# Designing a minibinder against a Cytophagales SmpA/OmlA lipoprotein

The most distinctive residue of this site is an isoleucine on a short loop between two strands, a hydrophobic side chain with lysines and arginines in the surrounding surface. It belongs to an SmpA/OmlA domain-containing lipoprotein from Cytophagales, and the binder facing it is a helical protein of 89 residues. Every structure and binding outcome here is computed, and none is measured in an assay.

Target sequence: MRFLYVLLAAALVSGCSPAPDQFGKLNLKKWRGDRGGCTGVRRTLEPDFRAEIQNLKGKTANTIGELLGRPDVNQIADRNQKFYVYFLEKGPHCDQPGGKSMSRSVAIRMSAIGLATEITFQNGIP

Starting binder: NKIIIKKIKVIIYLKIIKKLIEIIKILKENIEKKIEENGGDEKEEEKLRNFEDMLKDTEEDEELVKENGGADPKNIIEFMEFIIKLANQ

Co-folded model of the target and the binder:
């Protein structure tokens, strides 16, 4: 009975319910809690995010979403690729969903087969 | 036996990706030949650059699948369909 309960609890943590709290140096709870970078917390997390770039490469789009939360912009790109864009700073996108913004952002390019292959920092949407 | 099934899936993904690389190379060679014979316009030269980028990305995808052992079969199928469309143009 205890063994089965532990297995069920582990399955819930790993597969069903709580998103992980940490990814290497990056505090995922703080990251996800600052949607759109609108409270300034994501900006303070940028060095920790940069430290984990190589560990994000090769992950599927689904895994990226589980770690970092829903992207602020999900943009289709050339050759069946996609960008997941996360804003690091407050901007017009905070006041209006889908609003155009030139705020500092990180973009994760998903390859045609859905793997994170390139991570870049820029202003706005790539 | 989930470990064996996962290994089989990775092998299949890698075989499909290798075949897609081969097809992209053929498509690239075909457009290179057209440009060399006829002089390419800007549209054909852009198409060539797209094939070059696609080849580079697909080769990187192969390495990422080897390293991480994971992929999403839905996305692979969508990319196969995209490549087949390009081949038929």
């Amino acid at each position: 009975m205890r063994f089965l309960y532990v297995l069920l609890a582990a399955a819930l943590v790993s597969g069903c319910s709580p998103a992980p709290d940490q990814f290497g140096k990056l505090n995922l709870k703080k990251w996800r809690g600052d949607r759109g970078g609108c409270t300034g917390v994501r900006r303070t997390l940028e060095p920790d995010f940069r430290a984990e770039i190589q560990n994000l490469k090769g992950k599927t789009a689904n895994t990226i979403g589980e770690l970092l939360g829903r992207p602020d912009v999900n943009q289709i790109a050339d050759r069946n690729q996609k960008f997941y864009v996360y804003f690091l700073e407050k901007g017009p996108h905070c006041d209006q969903p889908g609003g155009k913004s030139m705020s500092r952002s990180v973009a994760i390019r998903m390859s045609a087969i859905g793997l994170a292959t390139e991570i870049t920092f820029q202003n706005g949407i790539p | 036996n989930k470990i064996i099934i996962k290994k089989i899936k990775v092998i299949i993904y890698l075989k499909i990706i290798k075949k897609l690389i081969e097809i992209i190379k053929i498509l690239k060679e075909n457009i290179e030949k057209k440009i060399e014979e006829n002089g390419g316009d800007e549209k054909e030269e852009e198409k060539l650059r797209n094939f070059e980028d696609m080849l580079k990305d697909t080769e990187e995808d192969e390495e990422l699948v080897k390293e991480n052992g994971g992929a999403d079969p839905k996305n692979i199928i969508e990319f196969m369909e995209f490549i087949i469309k390009l081949a038929n143009q």

That isoleucine is the target's Ile113. In the starting model, the binder reaches it with Ile17 from helix 1, Asp61 from helix 2, and Asn75, Ile76 and Phe79 from helix 3. Along helix 2, the binder's Asp53, Asp57 and Glu60 form salt bridges with the target's Arg79, Arg109 and Lys57, respectively.

Each step makes one binder mutation in the reference, meaning the best design so far, and is judged against it.

## Around the target's Ile113 loop

In step 1, the Asp61 to Phe substitution is predicted to reduce affinity sharply. Asp61 hydrogen bonds to the target's Ser111 and rests against Ile113, whereas the Phe variant has no reliable bound pose. A phenyl ring cannot make that hydrogen bond and is probably too bulky for the space.

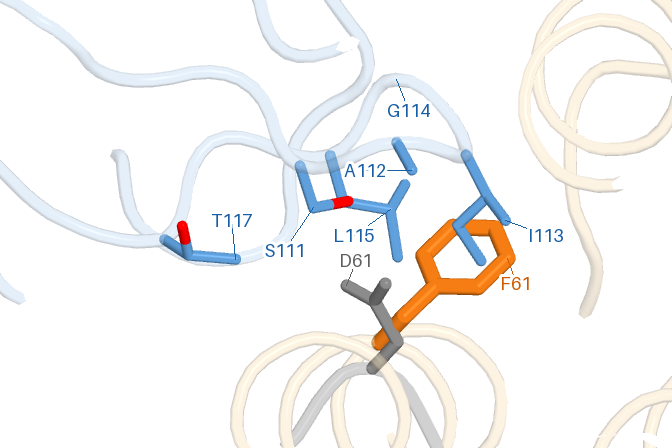
Asp61 to Phe, overlaid on the earlier pose near the target's Ser111, Ile113 and Leu115, with the old side chain gray, the new one orange and target residues blue. Throughout, dashed lines are the polar contacts of just the one model drawn; the text counts only contacts that most of the models share.

Step 2 takes Ile17 to Val, which is computed to weaken binding. Both side chains pack against the target's Ile113, but Val is a carbon shorter. The binder gains contacts from Asn50, Asp57 and Asn68, while Met54 loses the target's Arg79 and Phe79 loses Ile113. My guess is that the smaller residue loosens the hydrophobic cluster around the loop. Ile17 stays.

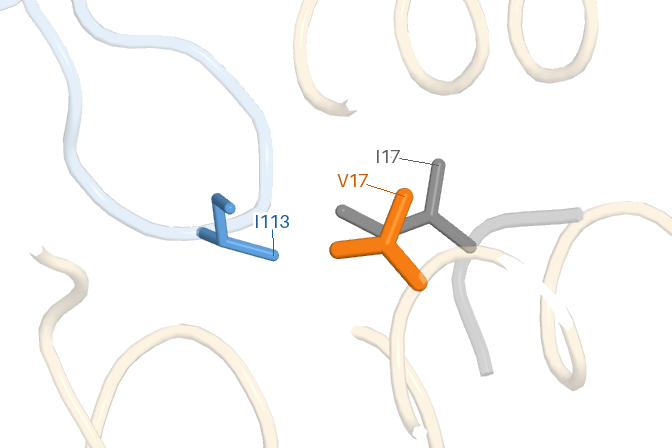
Ile17 to Val beside the target's Ile113.

In step 3, with Asp61 to Trp, predicted recognition of the target is much poorer than in the reference. The contacts with the target's Ser111 and Ile113 give way to a complex that cannot be placed with confidence. Trp does have a hydrogen bond donor, but it sits on a large, rigid ring, so crowding is again the likely problem.

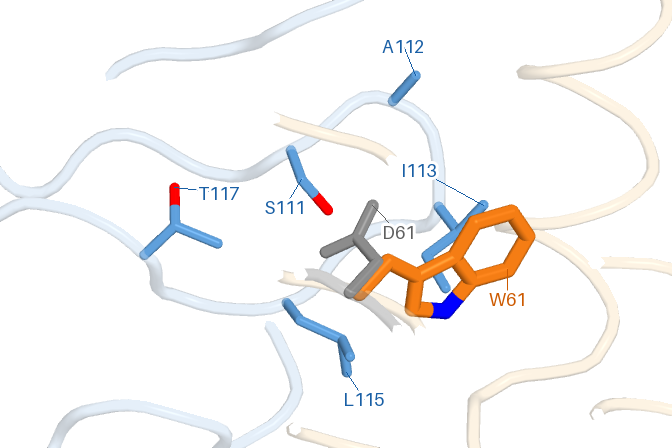
Asp61 to Trp, overlaid on the earlier pose near the target's Ser111, Ile113 and Leu115.

Step 4, Asn75 to Glu, is expected to leave the binder better able to bind. Glu keeps the packing that Asn has on the target's Ile113 and Gly114 and adds a salt bridge to Lys82. The extra reach and negative charge plausibly outweigh the contacts that the binder's Met54 and Phe82 lose with the target's Arg79. Glu75 goes into the reference.

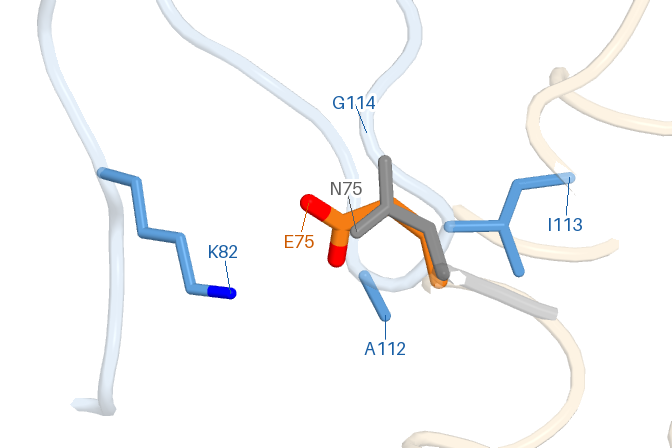
Asn75 to Glu near the target's Lys82, Ile113 and Gly114, with the old binder overlaid on the new pose.

The way I see it, step 5, Glu75 to Val, is a large predicted loss for binding. Glu75 pairs with the target's Lys82 and packs on the loop, but with Val no convincing pose emerges. The missing charge is unlikely to be the whole story, since neutral Asn supports a pose. Val is also nonpolar and branched close to the backbone, which may suit neither this spot nor the helix.

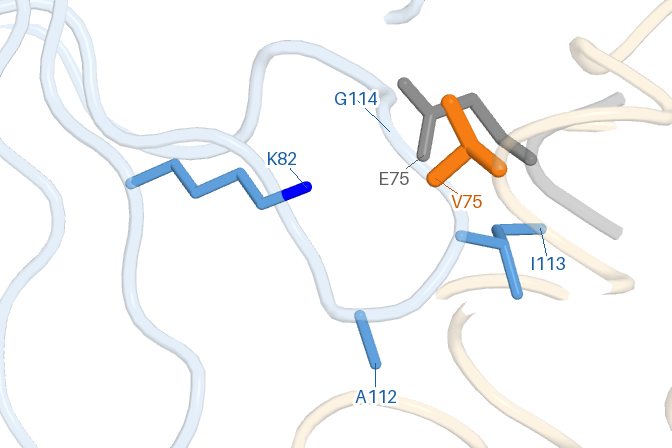
Glu75 to Val near the target's Lys82, Ile113 and Gly114.

In step 6, the Pro73 to Ala substitution is predicted to be about neutral for affinity. Neither residue makes a lasting target contact from this position in helix 3, and proline's rigidity appears dispensable. The reference keeps Pro73.

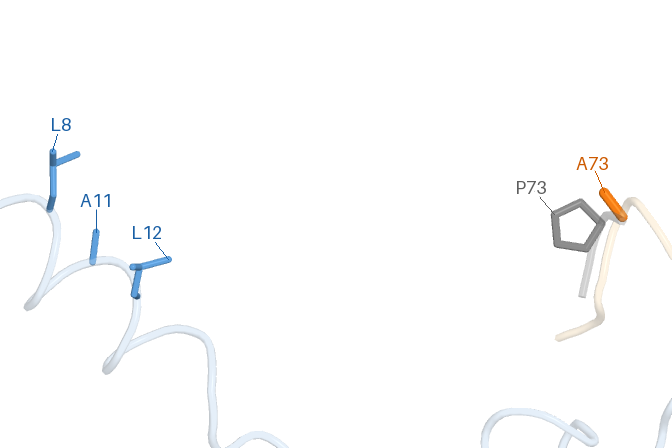
Pro73 to Ala, shown with the target's Leu8, Ala11 and Leu12.

## The target's Lys57 to Thr63 stretch and the Arg79 side

In step 7, Gly70 to Glu is computed to strengthen binding. Gly70, in the loop between binder helices 2 and 3, only grazes the target's Leu115. Glu packs against Lys59 and Thr60 and hydrogen bonds to the Thr60 backbone and the Thr60 and Thr63 side chains. A carboxylate is a good acceptor for backbone NH and hydroxyl groups, so this looks like a new polar anchor. Glu70 is carried forward.

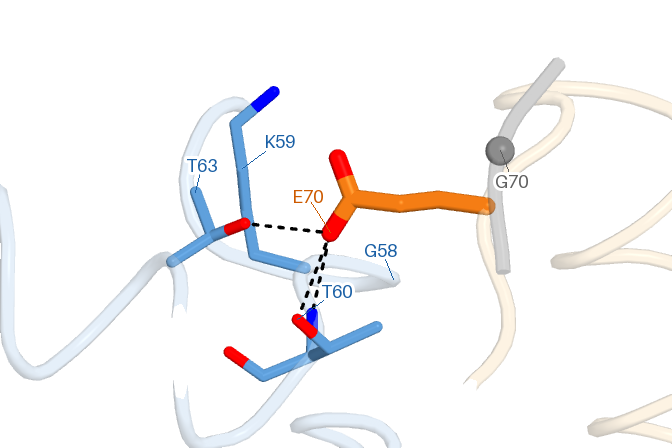
Gly70 to Glu beside the target's Lys59, Thr60 and Thr63.

With Asn50 to Phe in step 8, modelled recognition is about equal to that of the reference. Asn50, on helix 2, just brushes the target's Arg79, and Phe packs against it. Aromatic rings often sit well on arginine, but this contact brings no clear benefit, and Asn50 remains.

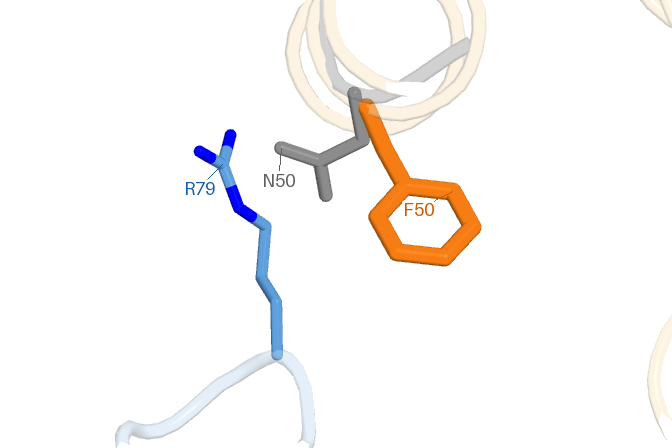
Asn50 to Phe beside the target's Arg79.

Step 9, Phe79 to Arg, is expected to leave the binder far less able to bind. The binder's Phe79 covers the target's Ala112 and Ile113, and the Arg variant yields no dependable pose. The mutation trades a hydrophobic ring for a positive charge on a nonpolar patch near the target's own Arg79, and either feature could be responsible.

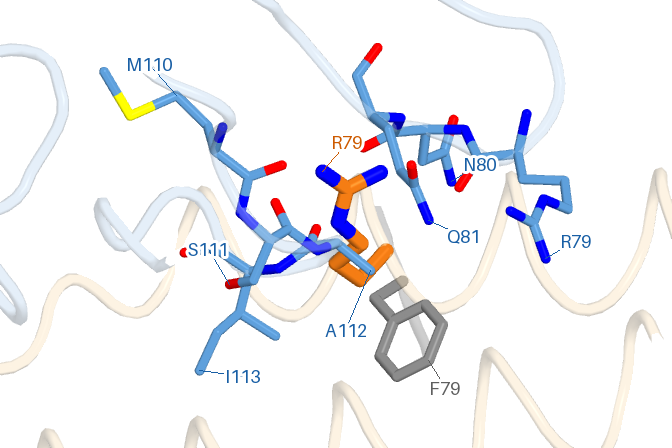
Phe79 to Arg, overlaid on the earlier pose near the target's Arg79, Ala112 and Ile113.

I read step 10, Leu64 to Gln, as a predicted non-event for binding. Both residues pack from helix 2 onto the target's Gly58, and in the variant the binder's Glu60 picks up a hydrogen bond to Thr117. This contact apparently does not need a hydrophobic side chain. Leu64 is retained.

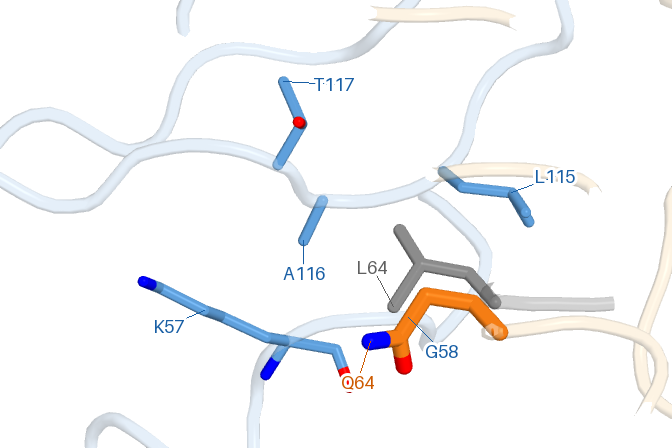
Leu64 to Gln near the target's Gly58, Leu115 and Thr117.

In step 11, the Asn68 to Glu substitution lowers predicted affinity. Asn68, late in helix 2, lightly touches the target's Lys57 and Gly58. Glu packs on Gly58 but forms no salt bridge with the nearby lysines. Elsewhere, the binder's Asp57 gains contact with Ser111 and Asp61 loses contact with Leu115. An unpaired charge may be the cost, though the contacts do not settle it. Asn68 stays.

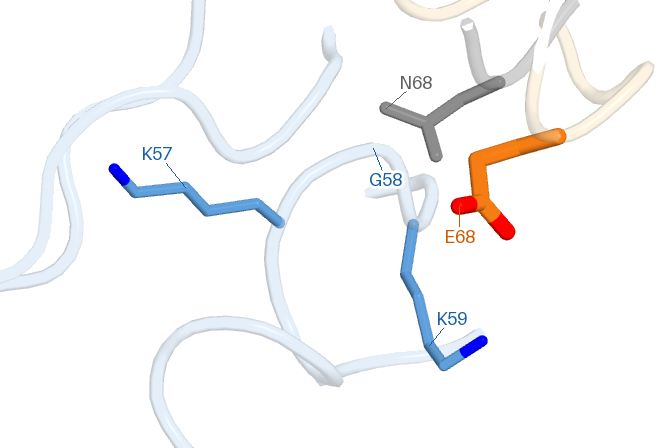
Asn68 to Glu beside the target's Lys57, Gly58 and Lys59.

## The binder's helices 2 and 3 and the loop between them

In step 12, Glu78 to Gln is computed to leave binding essentially unchanged. Neither side chain holds a contact with the target, so the charge at this helix 3 position seems to matter little. The reference keeps Glu78.

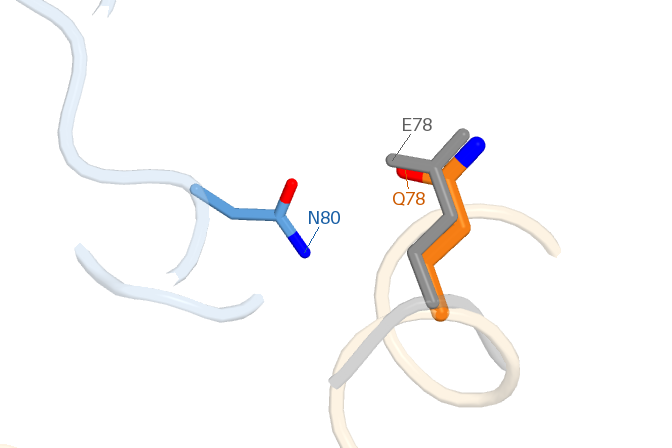
Glu78 to Gln, shown with the target's Asn80.

Step 13 is Asp61 to Ser, and predicted recognition roughly matches the reference. Ser keeps the hydrogen bond to the target's Ser111 and the packing on Ile113, though it does not reach Leu115 as Asp does here. The binder's Asp57 also gains packing on Ser111 and a hydrogen bond to the Ala112 backbone. Next to the Phe and Trp results, this suggests that position 61 needs a small polar group, with charge optional. Asp61 remains.

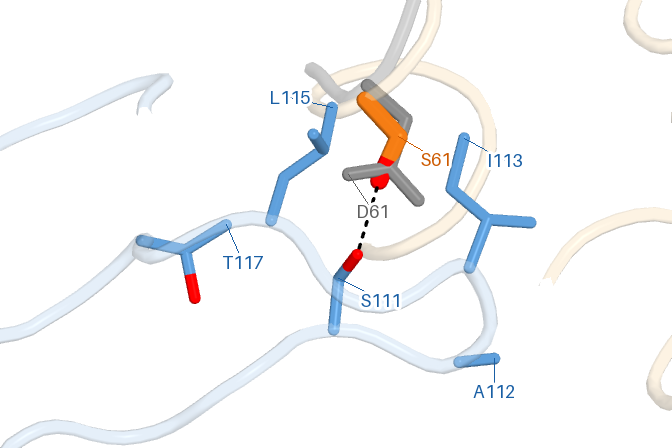
Asp61 to Ser near the target's Ser111, Ile113 and Leu115.

Step 14, Ala71 to Leu, is expected to make the binder better at binding the target. Both residues only skim the target's Thr60 and Leu115, so the contacts do not explain the gain. Leu might steady the binder loop that carries Glu70, but that is speculation. Leu71 joins the reference.

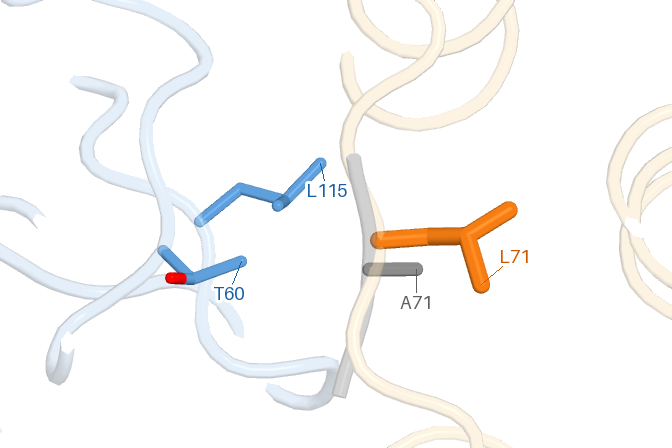
Ala71 to Leu near the target's Thr60 and Leu115.

Step 15 tries Asn50 to Phe on this new reference, and to my eye the prediction is a draw. Asn50 now hydrogen bonds to the target's Arg79, and Phe replaces that bond with packing on the same residue. The two interactions seem to be worth about the same, so Asn50 stays.

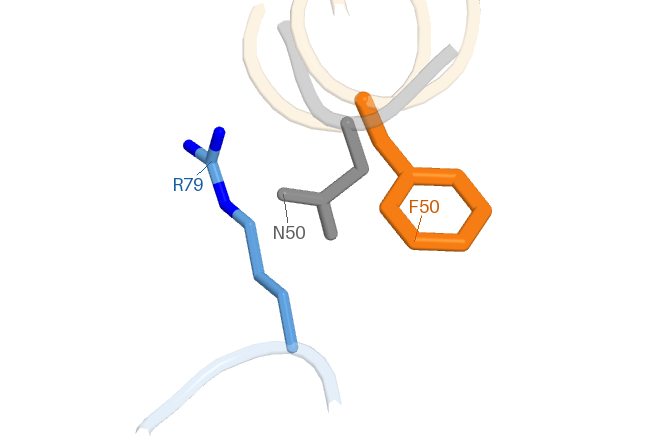
Asn50 to Phe beside the target's Arg79, in the Leu71 background.

In step 16, the Phe82 to Ser substitution is predicted to reduce affinity greatly. Phe82 has no persistent target contact in this reference, and neither does Ser. The variant even gains packing from the binder's Leu64 onto Leu115 and from Leu71 onto Ile113. Direct contacts cannot account for the loss, so I suspect the ring supports the binder's own fold or the position of helix 3.

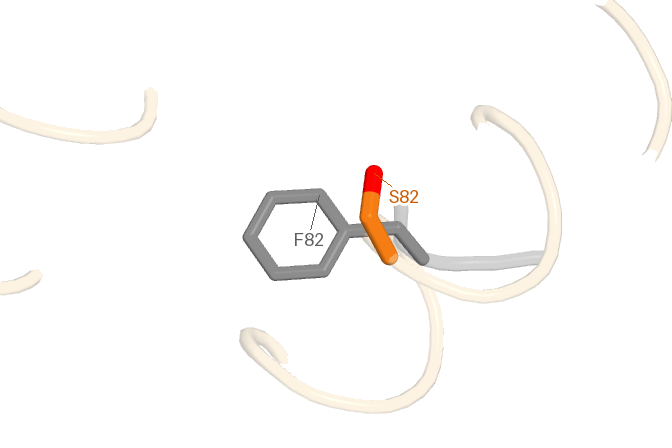
Phe82 to Ser, with no target residue close enough to be drawn.

In step 17, Leu64 to Arg is computed to weaken binding. Leu packs on the target's Gly58, while Arg extends to Leu115 and Thr117 as well. More contact does not help here. Since Gln is tolerated, polarity is an unlikely culprit, and the greater length or the positive charge near the target's Lys57 is more plausible. Leu64 is kept.

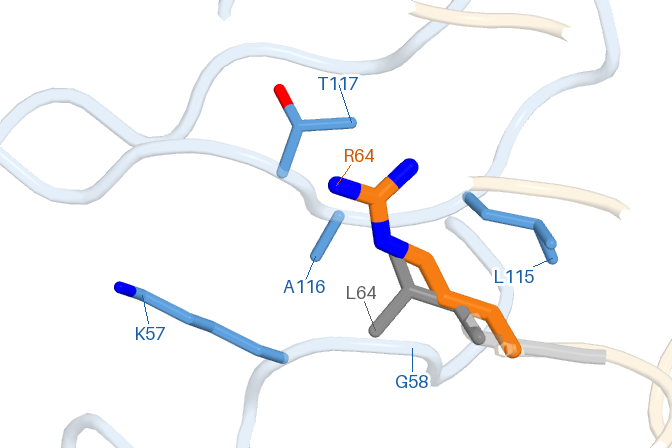
Leu64 to Arg near the target's Lys57, Gly58, Leu115 and Thr117.

With Asp61 to Val in step 18, modelled recognition falls far below the reference. Val still packs on the target's Ile113 but loses the hydrogen bond to Ser111. New contacts from the binder's Asn68 to the Lys57 backbone and from Phe82 to Asn80 do not compensate. Val is close to Asp in size, so bulk alone cannot explain the pattern at position 61. The tolerated residues, Asp and Ser, share the bond to Ser111, which is probably what counts.

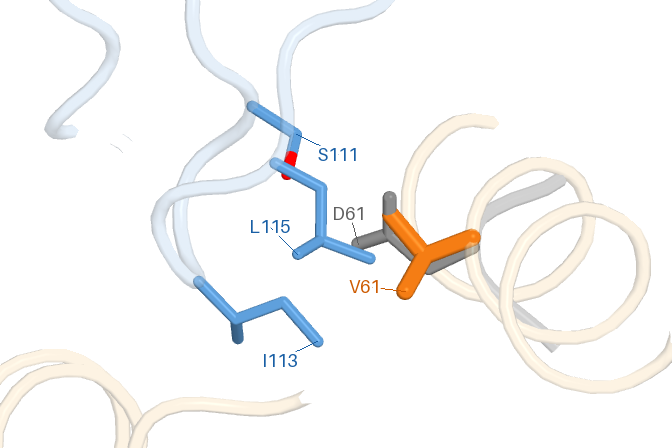
Asp61 to Val near the target's Ser111, Ile113 and Leu115, with the old binder overlaid on the new pose.

Step 19, Glu70 to Asp, is expected to leave the binder much less able to bind. Glu's packing on the target's Lys59 and Thr60 and its hydrogen bonds to Thr60 and Thr63 all disappear. Asp merely grazes Leu115, as Gly does at this position, while the binder's Leu64 gains packing on Leu115. The charge is the same, so being one methylene shorter probably leaves the carboxylate unable to reach the threonines. Glu70 stays.

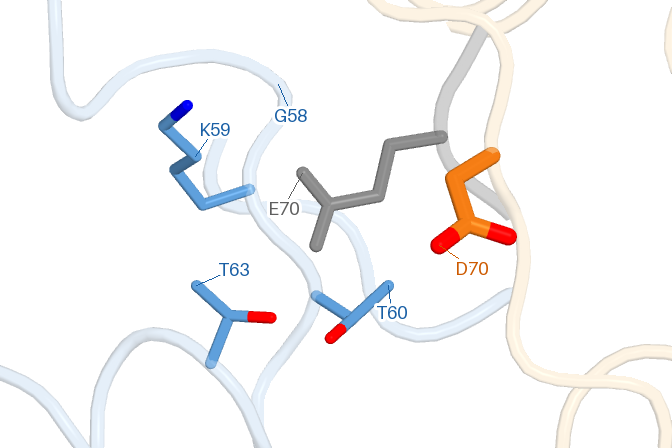
Glu70 to Asp beside the target's Lys59, Thr60 and Thr63.

## The interface as a whole

The best design is the one from step 14, carrying Asn75 to Glu, Gly70 to Glu and Ala71 to Leu. It is predicted to bind far better than the starting binder, with a confidently modelled interface.

Final binder: NKIIIKKIKVIIYLKIIKKLIEIIKILKENIEKKIEENGGDEKEEEKLRNFEDMLKDTEEDEELVKENGELDPKEIIEFMEFIIKLANQ

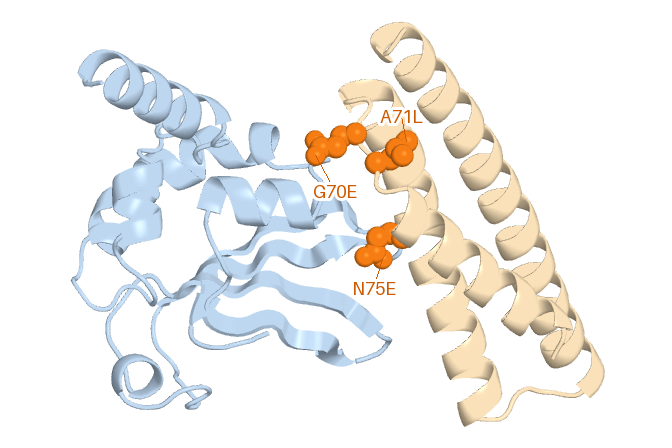
The whole final complex, with the target pale blue, the binder pale orange and the side chains that differ from the start as orange spheres.

The predictions favor hydrophobic cover for the target's Ala112 and Ile113, supplied by the binder's Phe79 and Ile76, with Ile preferred over Val at position 17. Beside that patch, they favor a small hydrogen bonding residue at 61, Asp or Ser, facing the target's Ser111. At 70 they favor Glu, which is long enough to reach Thr60 and Thr63.

Glu is also the preferred residue at 75. It still packs on Ile113 in the final model, although its salt bridge to Lys82 is no longer evident. The binder's Asp53 and Asp57 keep their salt bridges to the target's Arg79 and Arg109, but neither is tested by mutation. Leu71 and Phe82 are favored despite little or no direct contact, while positions 50, 73 and 78 tolerate the alternatives tried, and 64 accepts Gln.

The predictions argue against aromatic residues or Val at 61, Val at 75, Arg at 64 or 79, Ser at 82, Glu at 68 and Asp at 70. Even on this basic surface, they favor an added acid only where it can reach a specific partner.